Mutating a minibinder against a HIT family protein

A tyrosine, followed in its loop by a proline and a phenylalanine, is the landmark of this site on the target, a HIT family protein from Candidatus Hepatoplasma crinochetorum. The binder is a helical minibinder of 78 residues. All structures and binding outcomes here are computed predictions, and none comes from an experiment.

Target sequence: MEKEIFLKIIEGKTEALKLYEDNLLIVIMDIYPFNPGHILIIPKIWKENIYQEDDKTILALFKTAKKISDLQEKKLKAKGTKILFNNGAFAGQKVFHTHMHIIPFFDGQTSQRLNNLSIEEIYQMLKK

Starting binder: MSDEGLSPEQRERREKLIDQIEYLLAGLGQMLDDMAEGAEAEANGEPPRNPQAVASAQYQRKQLLRLAEKVRRDLEEL

Every mutation is in the binder. Each mutant is made from the best design so far and compared with it.

1. Lys16 lies in helix 1 of the starting binder, which has no reliable placement on the target. How does p.Lys16Trp alter the interaction? Result: The predicted interaction is diminished. The tryptophan mutant cannot be placed reliably either, so no contact explains the drop. Lys16 stays.

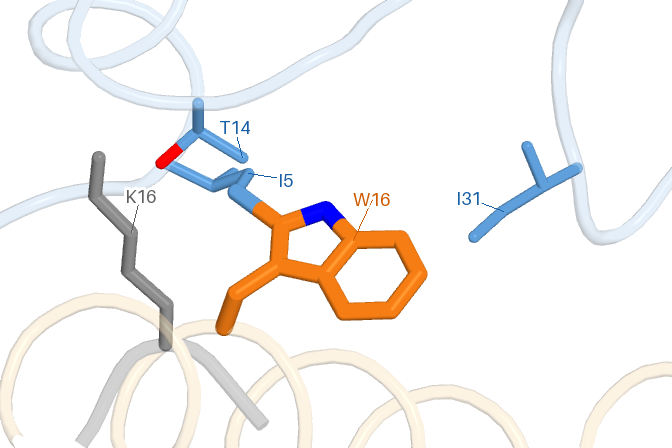
The p.Lys16Trp site, with the old binder laid onto the new pose, shows the old side chain in gray, the new one in orange and target Ile5, Thr14 and Ile31 in blue. Each close-up shows one of several predicted models, with close polar atoms joined by dashes; the discussion ignores those that don't recur across predictions.

2. Binder Asp33 in helix 1 and Ser56 in helix 2 have no contacts that can be assigned in the starting design. What is the effect of p.Asp33Glu/p.Ser56Ala on binding? Result: Positive, by prediction. The binder now takes a defined position, with Ala56 against target Phe34 and Glu33 making no lasting contact. A methyl group plausibly suits the aromatic ring better than a hydroxyl, but neither mutation is tested alone. Both are carried forward.

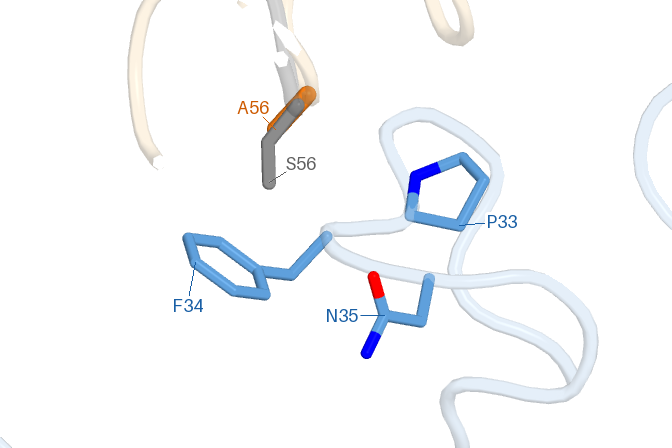
The p.Ser56Ala mutation is shown with target Pro33, Phe34 and Asn35.

3. Binder Gln63, in helix 2, hydrogen-bonds to the backbone of target Leu117 and Ile119 and rests against Ser118 and Ile119. Would p.Gln63Trp hurt binding? Result: Yes, it is predicted to hurt badly. The binder loses its defined position, probably because the bulky indole cannot reproduce the amide's bonds to this loop. Gln63 stays.

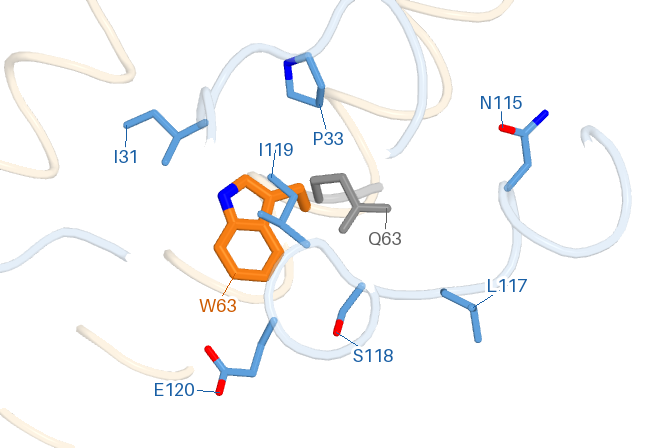
The p.Gln63Trp mutation is shown with target Pro33, Leu117, Ser118 and Ile119.

4. Binder Gly27, in helix 1, just grazes target Tyr32. Is p.Gly27Ser predicted to strengthen or weaken binding? Result: It is predicted to weaken it greatly. No dependable arrangement of the complex remains. The helix may pass so close to the tyrosine that even serine is too large, and Gly27 is kept.

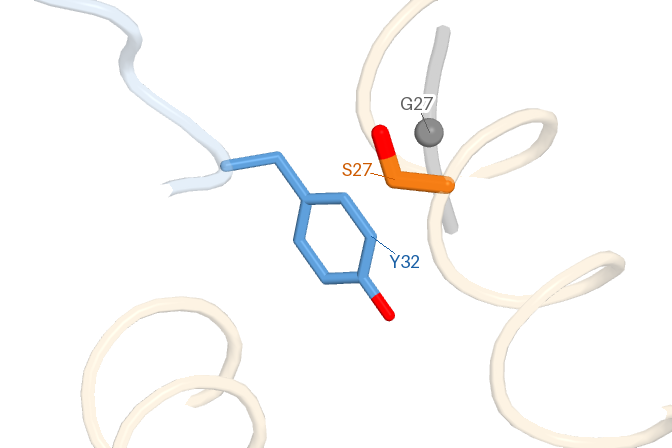
The p.Gly27Ser mutation appears beside target Tyr32.

5. Binder Gln63 bonds to the main chain of target Leu117 and Ile119. What does p.Gln63Tyr do to the interaction? Result: It sharply loosens the modelled interaction, leaving the binder's placement uncertain. Tyrosine can hydrogen-bond, but its rigid ring presumably fits where the flexible amide sat no better than tryptophan does. Gln63 remains.

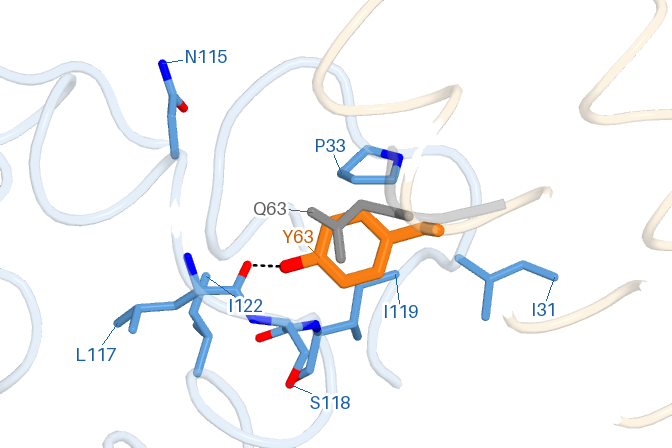
The p.Gln63Tyr mutation appears with target Pro33, Leu117, Ser118 and Ile119.

6. In helix 1, binder Glu22 forms a salt bridge with target Lys8, and binder Leu25 brushes target Tyr32. How does p.Glu22Phe/p.Leu25Tyr alter the interaction? Result: The computed interaction is diminished, and the binder has no clear position. Phenylalanine cannot form the salt bridge, and the new tyrosine may crowd the target, but the two effects cannot be separated. Neither mutation is kept.

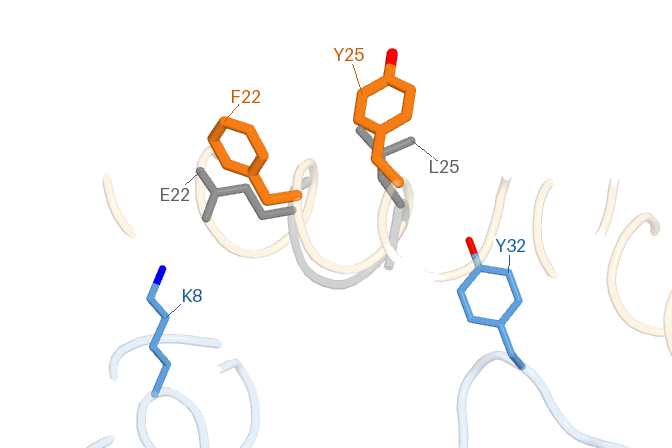
The p.Glu22Phe/p.Leu25Tyr pair is shown with target Lys8 and Tyr32.

7. Binder Gln60, in helix 2, lies against target Tyr32 and Pro33 and hydrogen-bonds to their backbone. What is the effect of p.Gln60Glu on binding? Result: Strongly negative, as modelled, with no trustworthy placement. Glutamate has nearly the same shape but cannot donate a hydrogen bond, and its charge is probably unwelcome near backbone carbonyls. Gln60 stays.

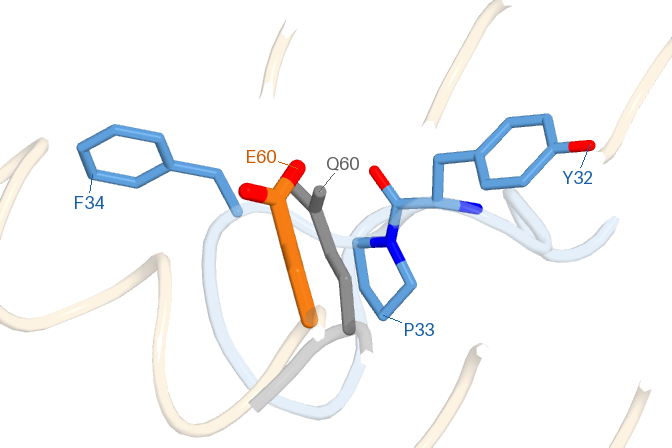
The p.Gln60Glu mutation is shown with target Tyr32, Pro33 and Phe34.

8. Binder Gln60 again starts out bonded to the backbone of target Tyr32 and Pro33. Would p.Gln60Gly hurt binding? Result: Yes, it is predicted to hurt, though less than glutamate. The complex is again poorly defined. Glycine removes the amide and tends to destabilize helices, but adds no charge, which may explain the smaller loss. Gln60 is retained.

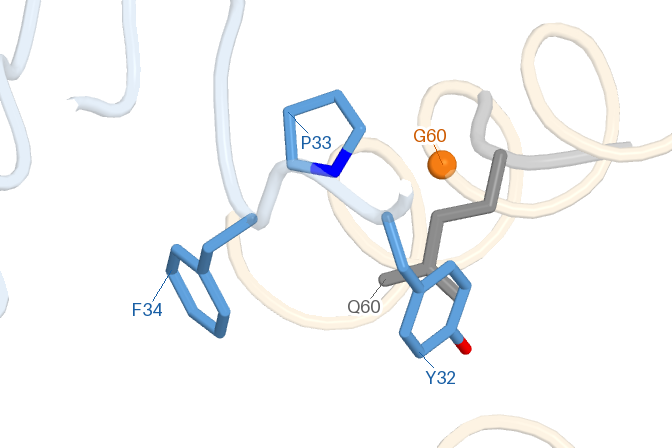
The p.Gln60Gly mutation appears with target Tyr32, Pro33 and Phe34.

9. Binder Lys70, in helix 2, has no persistent contact with the target. Is p.Lys70Leu predicted to strengthen or weaken binding? Result: It is predicted to weaken it. The binder no longer settles in a reliable position, a loss that direct contacts do not explain. Lys70 stays.

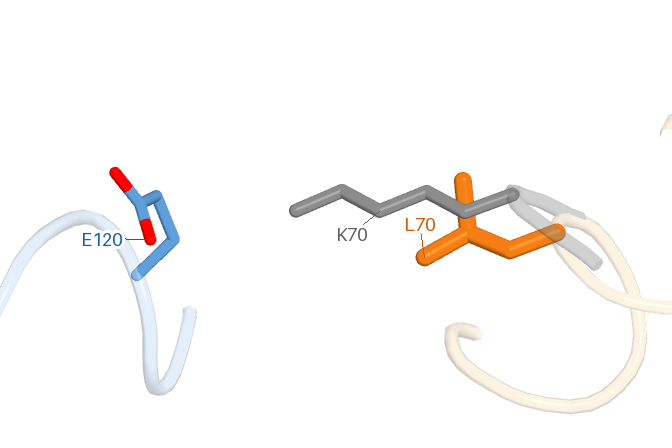
The p.Lys70Leu mutation is shown with target Glu120.

10. Binder Glu22 pairs with target Lys8, while binder Gln63 bonds to the backbone of target Leu117 and Ile119. What does p.Glu22Pro/p.Gln63Arg do to the interaction? Result: It is expected to loosen it greatly. No credible placement emerges. Proline removes a charge and may distort helix 1, while arginine may be too long to replace the amide. Either could be responsible, and both are dropped.

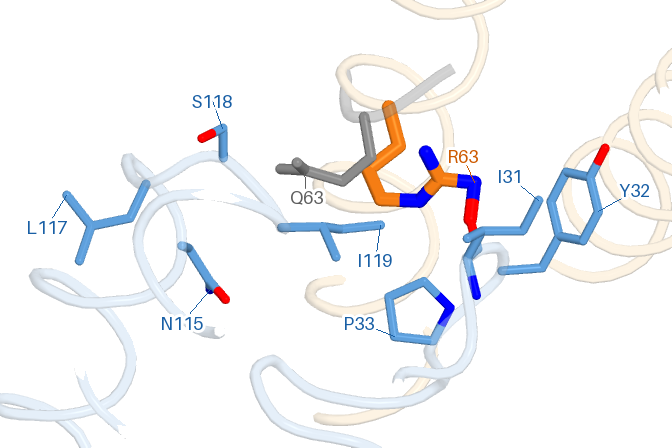
The p.Gln63Arg mutation is shown with target Tyr32, Pro33, Leu117 and Ile119.

11. Binder Tyr23, in helix 1, nestles among target Ile5, Ile9, Thr14 and Ile31. How does p.Tyr23Leu alter the interaction? Result: The predicted interaction is greatly diminished, and the binder's position becomes uncertain. Leucine is hydrophobic too, so this largely nonpolar patch seems to need the reach and broad face of the ring. Tyr23 is kept.

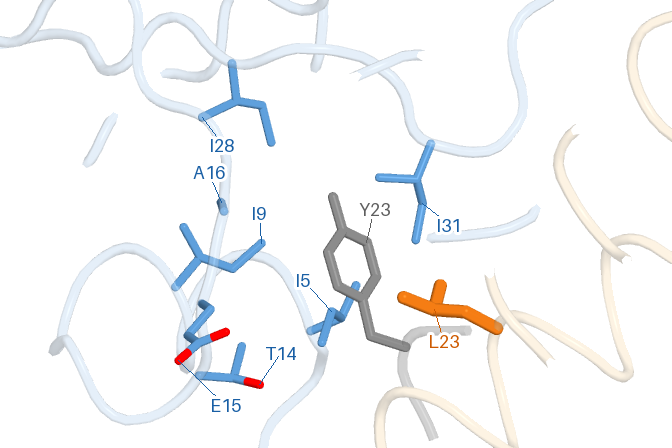
The p.Tyr23Leu mutation appears with target Ile5, Ile9, Thr14 and Ile31.

12. Binder Gln30, in helix 1, makes only glancing contact with target Lys94. What is the effect of p.Gln30Lys on binding? Result: Neutral, by prediction. Lys30 lies against target Lys94, while binder Gln63 loses its contact with target Ser118. Any gain in packing may be offset by that loss or by the neighboring positive charges. The mutation is not adopted.

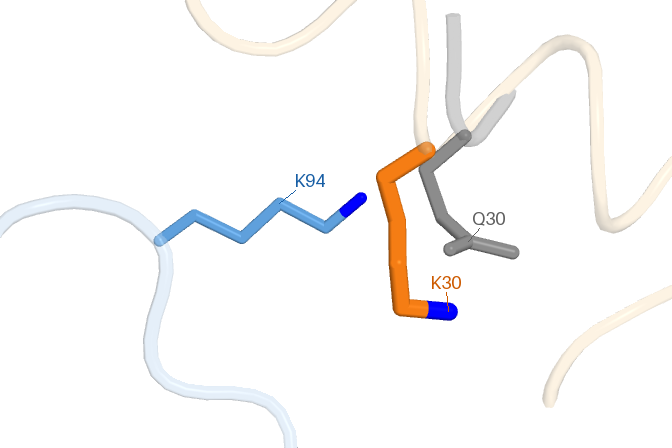
The p.Gln30Lys mutation appears beside target Lys94.

13. Binder Leu24, in helix 1, hydrogen-bonds through its own backbone to target Tyr32. Would p.Leu24Met hurt binding? Result: No, it is predicted to help. Met24 keeps that bond, the backbone of binder Leu28 gains one to the same tyrosine, and binder Asp19 now meets target Thr14. Binder Gln20 loses its hydrogen bond and packing with target Glu15, and binder Gln63 loses touch with target Ser118. The unbranched, flexible methionine may let helix 1 settle better against the tyrosine. This becomes the best design so far.

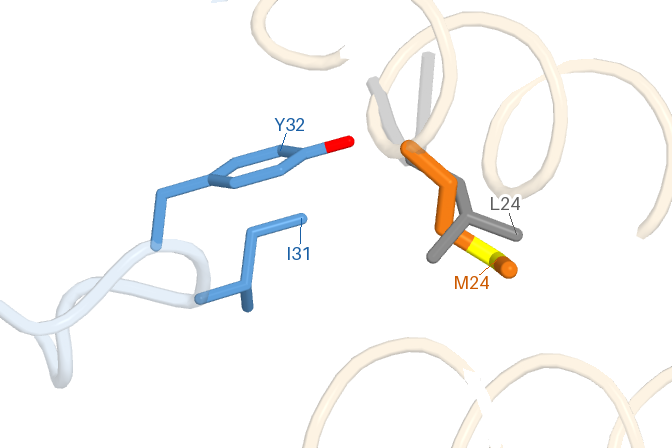
The p.Leu24Met mutation is shown with target Ile31 and Tyr32.

14. Binder Asp19, in helix 1, rests on target Thr14. Is p.Asp19Asn predicted to strengthen or weaken binding? Result: It is predicted to strengthen it. Asn19 keeps that contact, lies against target Lys8, and hydrogen-bonds both to Lys8 and to the backbone of target Lys13. Unlike a carboxylate, an amide can donate as well as accept hydrogen bonds, which likely lets it serve both partners. Asn19 is carried forward.

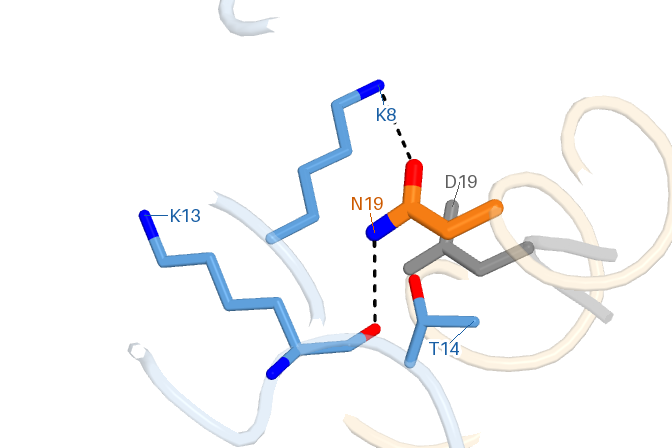
The p.Asp19Asn mutation is shown with target Lys8, Lys13 and Thr14.

15. Binder Leu65, in helix 2, makes no lasting contact with the target. What does p.Leu65Glu do to the interaction? Result: Nothing notable; the predicted interaction holds. Glu65 does not engage the target either, which probably explains the tolerance. Binder Gln20 gains hydrogen bonds to target Thr14 without a clear benefit, and Leu65 stays.

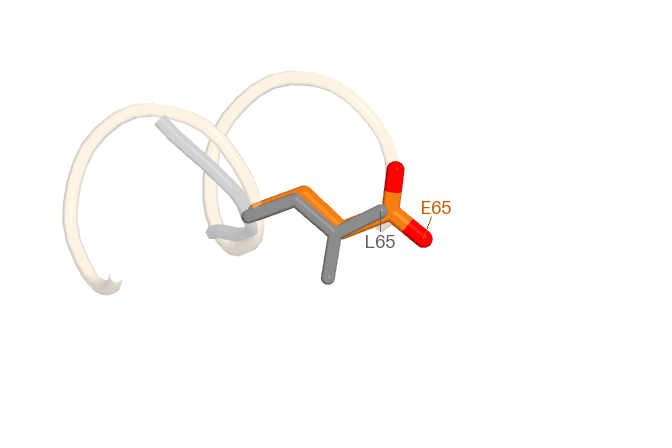
The p.Leu65Glu mutation is shown with no target residue near enough to draw.

16. Binder Gln20, in helix 1, only skims target Thr14 and Glu15 in the best design so far. How does p.Gln20Met alter the interaction? Result: The predicted interaction is enhanced. Met20 lies against target Glu15, and its backbone hydrogen-bonds to target Thr14. Binder Lys16 also comes to rest on Thr14 and bonds to it through its own backbone. The nonpolar side chain may seat this part of the helix more snugly along the loop. Met20 is carried forward.

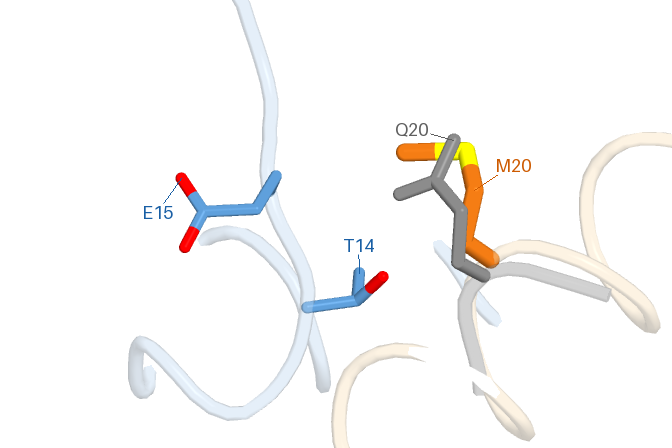
The p.Gln20Met mutation appears with target Thr14 and Glu15.

17. Binder Asp34, in helix 1, has no consistent partner on the target. What is the effect of p.Asp34Asn on binding? Result: Neutral, as computed. Asn34 finds no partner either, suggesting that exchanging acid for amide matters little away from the contacts. Asp34 stays.

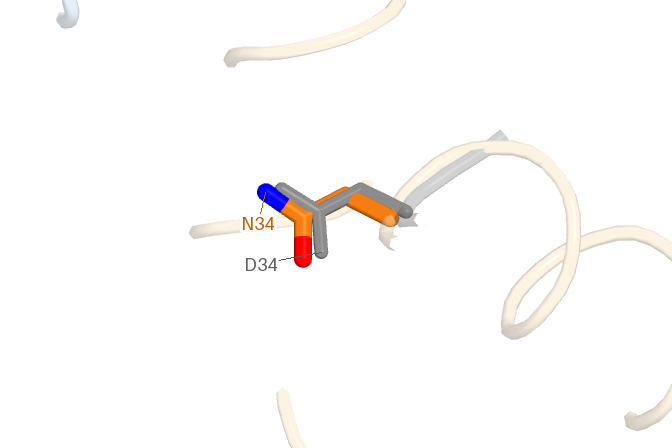
The p.Asp34Asn mutation is shown with no target residue within drawing range.

18. Binder Asn19 touches target Lys8 and Thr14 and hydrogen-bonds to Lys8 and the backbone of target Lys13. Would p.Asn19Phe hurt binding? Result: Yes, it is predicted to hurt severely. Phe19 still touches target Lys8 and Thr14, but the amide's bonds are gone. The backbone bonds from binder Lys16 to target Thr14 and from binder Leu28 to target Tyr32 also disappear. Together with the aspartate comparison, this suggests that packing here cannot replace hydrogen bonding. Asn19 is kept.

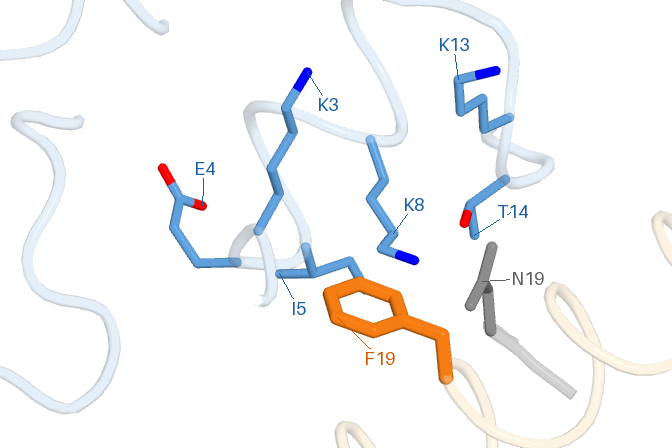
The p.Asn19Phe mutation appears with target Ile5, Lys8, Lys13 and Thr14.

19. Binder Met31, in helix 1, leans on target Tyr32, while binder Gln63 touches target Ile119 and bonds to the backbone of Leu117 and Ile119. Is p.Met31Val/p.Gln63Ile predicted to strengthen or weaken binding? Result: It is predicted to weaken it. Val31 still reaches target Tyr32, but Ile63 meets target Pro33 in place of the glutamine's partners. The lost hydrogen bonds are a likely cause, in line with the other mutants at position 63, though the shorter valine may contribute. Neither mutation is kept.

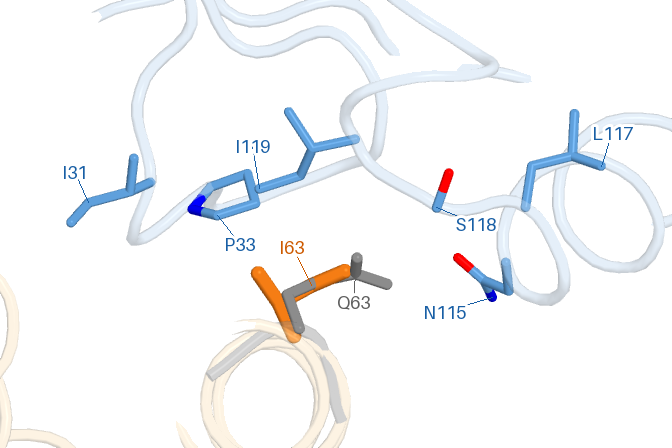
The p.Gln63Ile mutation is shown with target Pro33, Leu117, Ser118 and Ile119.

The best design overall is mutant 16, which carries p.Asp19Asn/p.Gln20Met/p.Leu24Met/p.Asp33Glu/p.Ser56Ala. It is predicted to bind far better than the starting binder, and its interface is modelled with confidence.

Final binder: MSDEGLSPEQRERREKLINMIEYMLAGLGQMLEDMAEGAEAEANGEPPRNPQAVAAAQYQRKQLLRLAEKVRRDLEEL

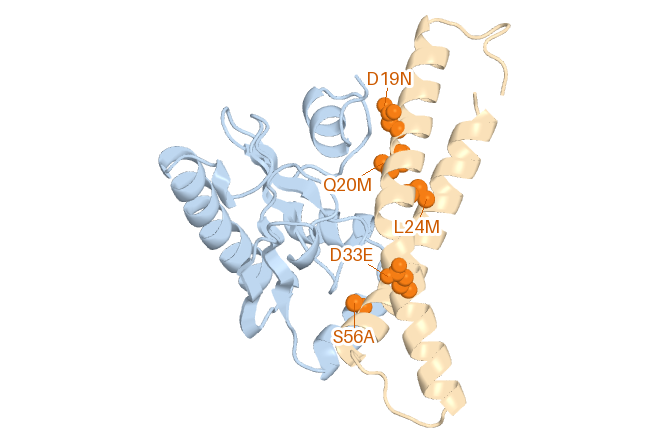
The whole final complex shows the target in pale blue and the binder in pale orange, with side chains that differ from the start as orange spheres.

The predictions favor a binder whose two helices meet around target Tyr32. The backbones of binder Met24 and Leu28 hydrogen-bond to that tyrosine, and binder Met31, Gln60 and Leu64 press against it. Nearby, methionine is preferred to leucine at binder position 24, and glycine to serine at 27. A small alanine at 56 sits on target Phe34, although its benefit is seen only together with binder Glu33.

Neutral amides are favored where binder side chains meet the backbone of target loops: Asn19 for target Lys13, Gln60 for target Tyr32 and Pro33, and Gln63 for target Leu117 and Ile119. Along helix 1, the models also favor an aromatic Tyr23 on target Ile5, Ile9 and Ile31, a flexible, nonpolar Met20 beside target Glu15, and probably an acidic Glu22 opposite target Lys8.

The substitutions tried at binder positions 30, 34 and 65 make little predicted difference. The predictions argue against giving up the amides at 19, 60 or 63, adding bulk at 27, or replacing Tyr23 with leucine. They also disfavor leucine in place of binder Lys70, even though that lysine has no lasting contact with the target.